# Reshaping a small helical binder for an NlpC/P60 protein

## The target and its site

The target is an NlpC/P60 family protein from the bacterium *Aneurinibacillus migulanus*, and the sequence here may be one domain of it. Many members of this family are enzymes that cut peptides in bacterial cell walls.

Target sequence: MRREFWLTISLLISLLLSPATTHATVLQSYTVQPGDTLYSIAIENETTVSQLLHLNPDIRDANDLVAGQHIHLQEILAEDIALNTVQTAEALIGKTSFTDTSFLYNILKQNGIHVQTLDRQTLLTKGTFIEKSELKPGDIVFYSVKKHPSFVSHAALYAGEGKIIHAVDGYVRMDIMDLADKSYETARRVIE

The binder is a minibinder of 84 residues, built from helices.

Starting binder sequence: MSRKELMKKAARLYQKIAKVVIAKDEEATKLFLKFGRPEHRLIKALKNAGKIPEEEVQKAIKEFLKFLKENAEALKKVLAKADQ

Structure prediction before any mutation:
Amino acid sequence: MRREFWLTISLLISLLLSPATTHATVLQSYTVQPGDTLYSIAIENETTVSQLLHLNPDIRDANDLVAGQHIHLQEILAEDIALNTVQTAEALIGKTSFTDTSFLYNILKQNGIHVQTLDRQTLLTKGTFIEKSELKPGDIVFYSVKKHPSFVSHAALYAGEGKIIHAVDGYVRMDIMDLADKSYETARRVIE
Amino acid sequence: MSRKELMKKAARLYQKIAKVVIAKDEEATKLFLKFGRPEHRLIKALKNAGKIPEEEVQKAIKEFLKFLKENAEALKKVLAKADQ
């Protein structure tokens, strides 16, 4: 896997999500460096000049790049990023040395999603509210201890099919989302 | 109040409540956990006005205003903390 594919130099969450009455997308972008051409950028990113021109209709000539210019490299479906994040989480099952939030931070960052926090209360305010019935793989689910239902104490990755992946009890594991000792409180979608 | 003004009010309430949640305030967290659904449904409905039945837009507005009324005292306390 190319090291930069999921750790893009500048991943922008695009307002183009509005046209996605069908699909939400994330535009991967790049800041043109001195000496770059569309051809050299295309080769380095395993795409084509034709595809770059398609994503960047404001570029009229392949030779009209200016250093510091922002261009779109590719359009990535939010659903694909979310599934890749679940795969990243699955690969960490059994690993130690994570808190619930440092685990989530790590798997999201590896997939180009920068929540910029290790604090659970701050993470709780990120992204978009998601109904429990509308959970999709990649959503973050938040729990409280059953005796303190408004004290959010734990966060996990929804992996689909009523399952979560989370760092708990000293290691990363998969569990059924209906935990015996915790109450589901809310969910946030940060991959959108 | 116009729909545009209502959307701005919802956004400002979100930002102020979230500020107090980040400070680990328990009342703000309780309120935020109740706020998410009506705020999300309101924003979604207003952005899709004209593309969905008007009845659905009005329902989302009514639910948001109902939330504000039912939680007025909690909102007052949390917003006072946000302004400190």

Everything said here about structure and binding is a computer prediction; nothing was measured in the lab.

The site is a mixed surface. L124, T125, F129 and V152 offer places for greasy contact. D119, E131 and E185 bring negative charge, R188 brings positive charge, and Q121, T122, S150 and T186 are polar. The binder meets this surface with helix 1, helix 2 and the loop between them. Each step below swaps one or more binder residues in the working design, which changes only when a variant is predicted to be better.

## The middle of helix 2

Step 1 is G36Y. G36 sits on helix 2 and, having no side chain, makes only glancing contact with the target's F129. With the working design as the baseline, G36Y is predicted to lower affinity for the target by a wide margin, so G36 stays. The model finds no placement for Y36 that it trusts. A likely reason is size: a bulky ring has to fit where there was almost nothing.

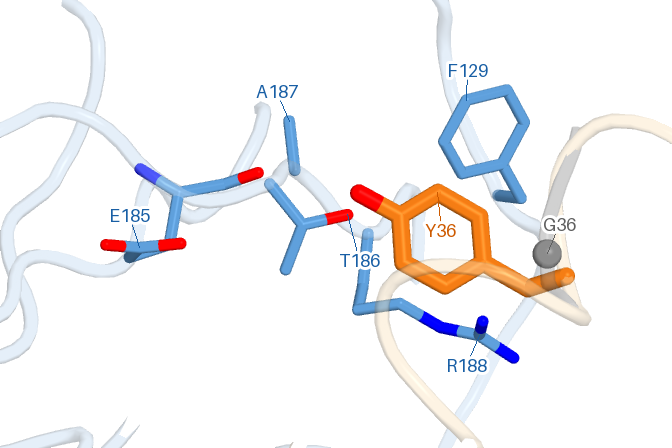
Close-up of G36Y laid onto the earlier design's pose, with the old side chain gray, the new one orange, and target residues including F129, T186 and R188 blue. The close-ups each come from a single predicted structure, whose polar contacts are dashed; the discussion ignores those that don't recur across predictions.

Step 2 is K30R, also on helix 2, where K30 rests against the target's S150. Relative to the working design, K30R is not expected to alter the association with the target noticeably. The working design keeps K30. R30 lies against S150 just as the lysine did, which fits a trade between two long, positively charged side chains.

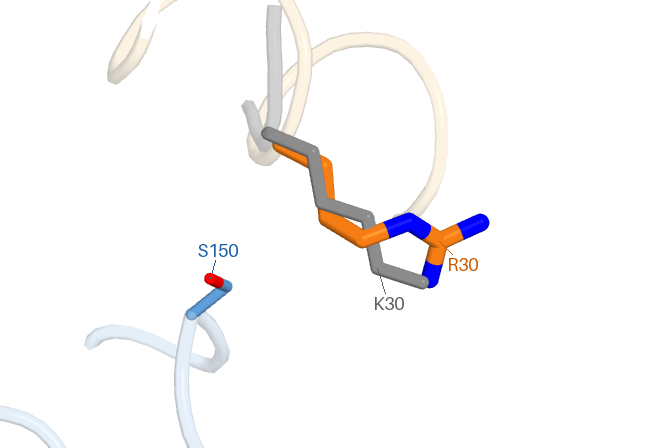
Close-up of K30R beside the target's S150.

Step 3 joins the two helices: V21K + R37Y. V21, on helix 1, makes a hydrogen bond from its backbone to Q121 and sets its small greasy side chain against T125. R37, on helix 2, lies along F129 and forms a salt bridge with E131. Logged: V21K + R37Y. Predicted affinity for the target: much worse. Neither swap is kept, and neither new side chain settles into a dependable position. Losing the positive charge opposite E131 probably hurts, but the pair can't be split into separate effects.

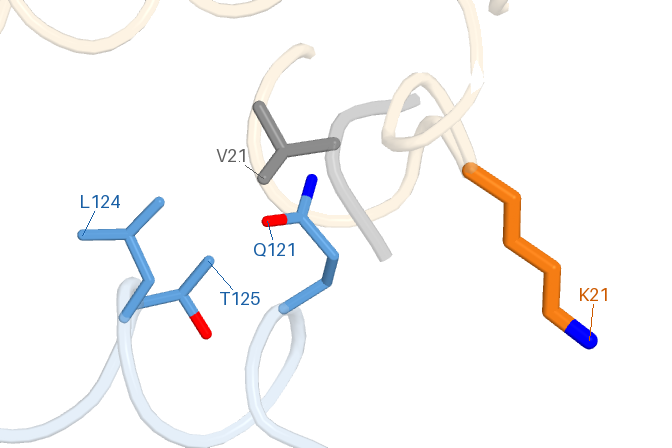
Close-up of V21K laid onto the earlier design's pose, near the target's Q121, L124 and T125.

Step 4 is L33F + G36L + R37F, all on helix 2. L33 nestles against V152, E185 and T186, G36 grazes F129, and R37 holds its place on F129 and E131. What this trio produces, where the target is concerned, is weaker binding, according to the model. The working design stays as it was. The prediction is unsure where any of the three new side chains goes. F37, like Y37 before it, cannot pair with E131, which may be part of the cost.

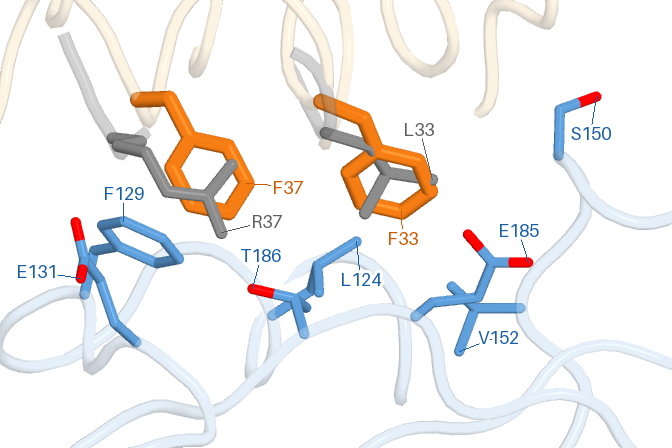
Close-up of L33F and R37F, with target residues including F129, E131, V152 and E185.

## Helix 1 against T125 and R188

Step 5 is A18M + V21A + R41E. A18 touches T125 from helix 1, V21 plays the role described above, and R41, on helix 2, forms a salt bridge with the target's E131. Here's what the three swaps do to this binder in the model: they lower its affinity. None is carried forward, and none of the new side chains has a clear position. The plainest suspect is R41E, which would put a negative charge where a positive one had faced E131, though the group hides each swap's share.

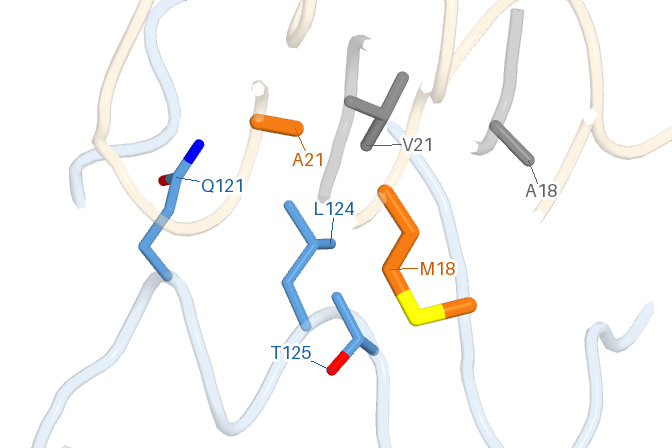
Close-up of A18M and V21A near the target's Q121, L124 and T125.

Step 6 is Y14H + A72K. Y14, on helix 1, hydrogen-bonds through its side chain to the backbone of T125 and also to R188. A72, on helix 3, has no lasting contact with the target. Against the target, Y14H + A72K is expected to make for much the same binder, and the working design keeps Y14 and A72. H14 now only brushes T125 and R188, while K72 still touches nothing steadily. Perhaps the tyrosine's hydrogen bonds are worth little here, although a small benefit from A72K could be masking a loss.

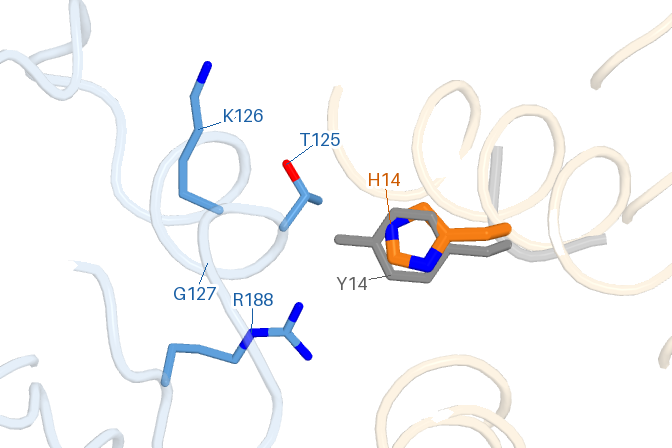
Close-up of Y14H near target residues including T125 and R188.

## From L124 to the acidic edge

Step 7 is K30Q + F32E on helix 2. K30 lies on S150, and F32 presses its ring against L124 and T125. With the working design as the baseline, K30Q + F32E is predicted to lower affinity sharply, so both original residues remain. Neither replacement finds a reliable position. A charged glutamate is a poor stand-in for a greasy ring beside L124, which is a probable reason, but K30Q came along too.

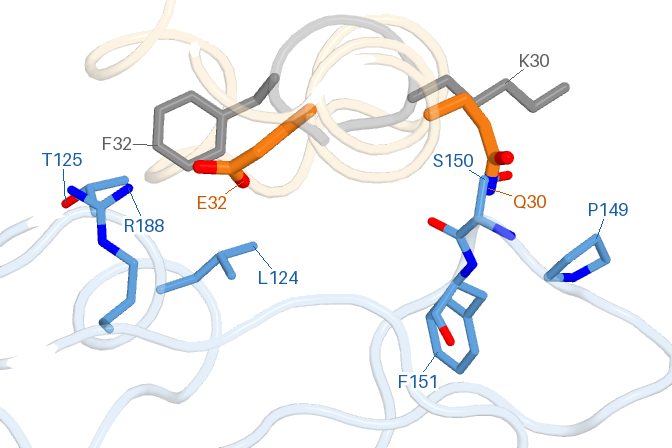
Close-up of K30Q and F32E laid onto the earlier design's pose, with target residues including L124, T125 and S150.

Step 8 is K24M + R37I + R41K. K24, in the loop, forms a salt bridge with D119 and lies over Q121. R37 and R41 both pair with E131, and R37 also covers F129. Relative to the working design, this trio is predicted to weaken the association with the target severely. The design again goes forward unchanged. The model is not confident about any of the new side chains. Two of the swaps remove a positive charge that faced an acid, which likely contributes, while R41K keeps its charge.

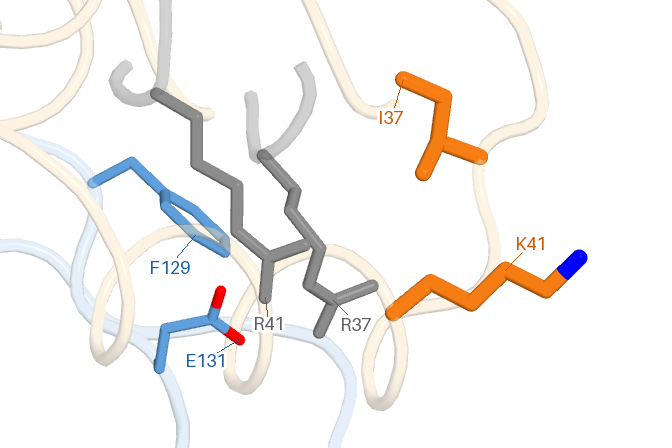
Close-up of R37I and R41K laid onto the earlier design's pose, facing the target's F129 and E131.

## Positions 18 and 36

Step 9 is A18K. The small A18 sits against T125 on helix 1. Logged: A18K. Predicted affinity for the target: greatly improved. K18 joins the working design. It touches the same residue, T125, as the alanine did. One plausible reading is that the longer chain covers more of T125 while its charged end stays in water.

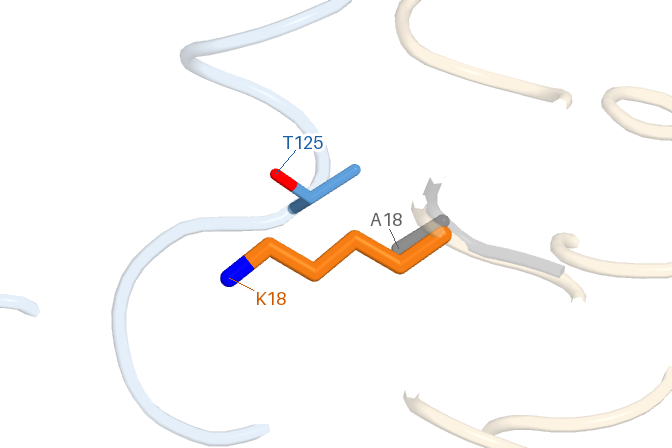
Close-up of A18K beside the target's T125.

Step 10 is Q15E + G36N. Q15, on helix 1, has no steady contact with the target, and G36 still only skims F129. What this pair produces, where the target is concerned, is tighter binding by the model's estimate, so both swaps are carried forward. N36 now rests on F129 and hydrogen-bonds to R188, while E15 still touches nothing steadily. Elsewhere, Y14 loses its hydrogen bond to the backbone of T125, and K18 comes close to R188, which has the same charge. A polar side chain where glycine had none may explain the gain, but Q15E was never tested apart from it.

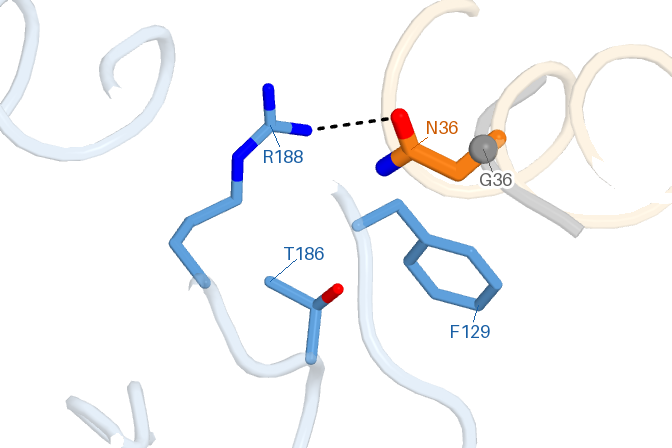
Close-up of G36N with the target's F129, T186 and R188.

## E131, Q121 and the far side of helix 1

Step 11 is R37E alone. R37 lies on F129 and pairs with E131. Here's what R37E is expected to do to this binder: it lowers affinity. R37 stays. E37 keeps the contact with F129 but places its negative charge near that of E131, so repulsion in place of attraction is the likely cause.

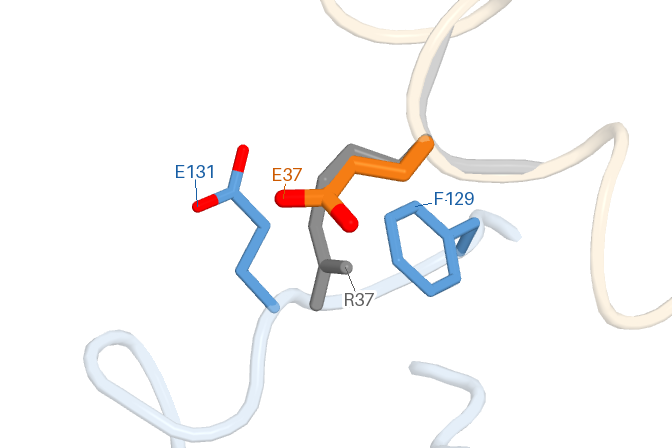
Close-up of R37E facing the target's F129 and E131.

Step 12 is V21L alone. V21 still offers its backbone hydrogen bond to Q121 and its contact with T125. Against the target, V21L is predicted to make for a far worse binder, so the valine remains. L21 touches Q121 but loses both the backbone hydrogen bond and T125. K24 also comes away from Q121, and K18 moves off from R188, though Y14 regains its bond to the backbone of T125. The larger side chain probably doesn't fit without shifting its surroundings.

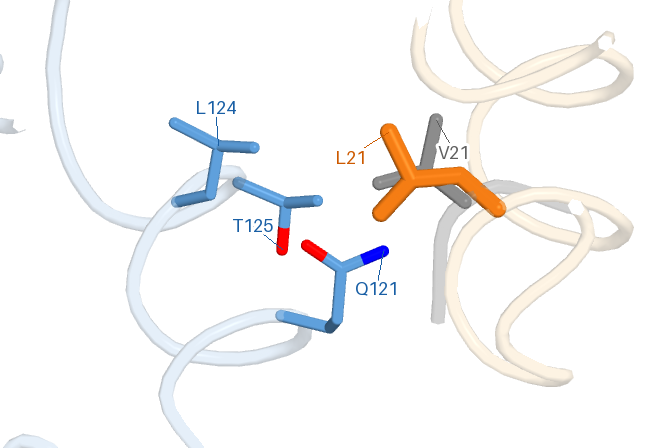
Close-up of V21L near the target's Q121, L124 and T125.

Step 13 is R12E. R12 is on helix 1 and has no steady contact with the target. With the working design as the baseline, R12E is predicted to lower affinity, and R12 is kept. E12 makes no steady contact either. Y14 regains its bond to the backbone of T125, and K18 is no longer close to R188. Neither change looks harmful, so the contacts don't explain this result.

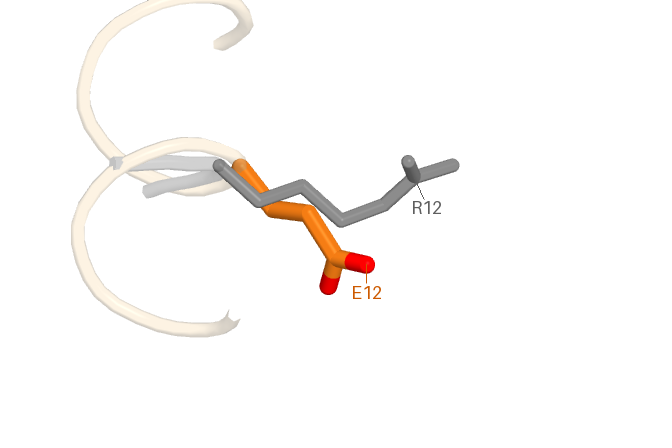
Close-up of R12E, with no target residue near enough to be drawn.

## Both helices together

Step 14 is Y14D + R37E + A72K. In the working design Y14 hydrogen-bonds to R188, R37 holds F129 and E131, and A72 has no steady contact. Relative to the working design, the trio is predicted to strengthen the association with the target, and all three swaps are carried forward. D14 and K72 make no steady contact. E37 lies on F129 and remains near the like charge of E131, just as it did alone. The new feature is K18, whose side chain now hydrogen-bonds to the backbone of T125. That may help offset E37, but the swap responsible can't be singled out.

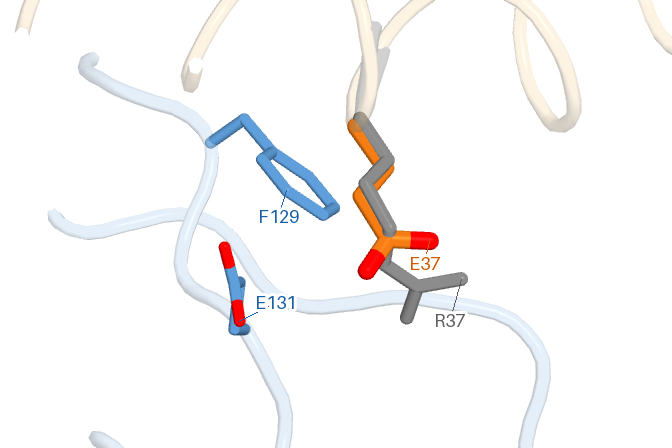
Close-up of R37E with the target's F129 and E131.

Step 15 is K18L. K18 now bonds to the backbone of T125, lies against that residue, and sits near R188. Logged: K18L. Predicted affinity for the target: much worse. K18 stays. The model gives L18 no trustworthy position. Leucine is greasy and its side chain cannot hydrogen-bond, which probably accounts for much of the loss.

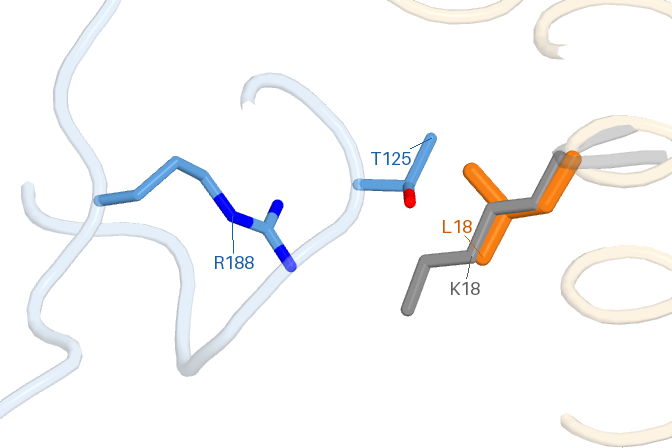
Close-up of K18L near the target's T125 and R188.

The best design overall is therefore the one from step 14, carrying Y14D, Q15E, A18K, G36N, R37E and A72K. It is predicted to bind far more strongly than the starting design.

Final binder sequence: MSRKELMKKAARLDEKIKKVVIAKDEEATKLFLKFNEPEHRLIKALKNAGKIPEEEVQKAIKEFLKFLKENKEALKKVLAKADQ

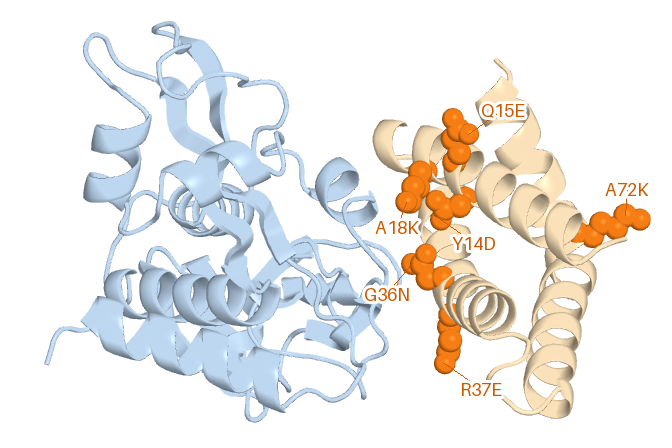
The whole final complex, with the target pale blue, the binder pale orange, and the side chains that differ from the start shown as orange spheres.

## What this target wants from a binder

The predictions favor a lysine at position 18 most clearly. It beats alanine and leucine in single swaps, so T125 seems to call for a long side chain with a polar, charged end. Position 21 favors valine: leucine alone is costly, and lysine and alanine appear only in groups that lose.

On helix 2, F32 and L33 supply greasy contact around L124, E185 and T186, and the groups that replace them fare worse. Position 30 accepts lysine or arginine beside S150. Position 36 does badly with tyrosine, while asparagine looks promising for reaching F129 and R188, though its gain is shared with Q15E.

Positive charge suits the acidic patches. K24 faces D119, R41 faces E131, and in the final model K44 pairs with E134. Position 37 needs more care: glutamate alone is predicted to hurt, yet it belongs to the best combination. It is safer to treat that as an effect of the group than as a reason to put acids near E131.

The swaps to avoid, as the predictions have it, are a bulky ring at 36, a greasy side chain at 18 and a larger one at 21. R12 adds a caution, since a residue that touches nothing can still matter.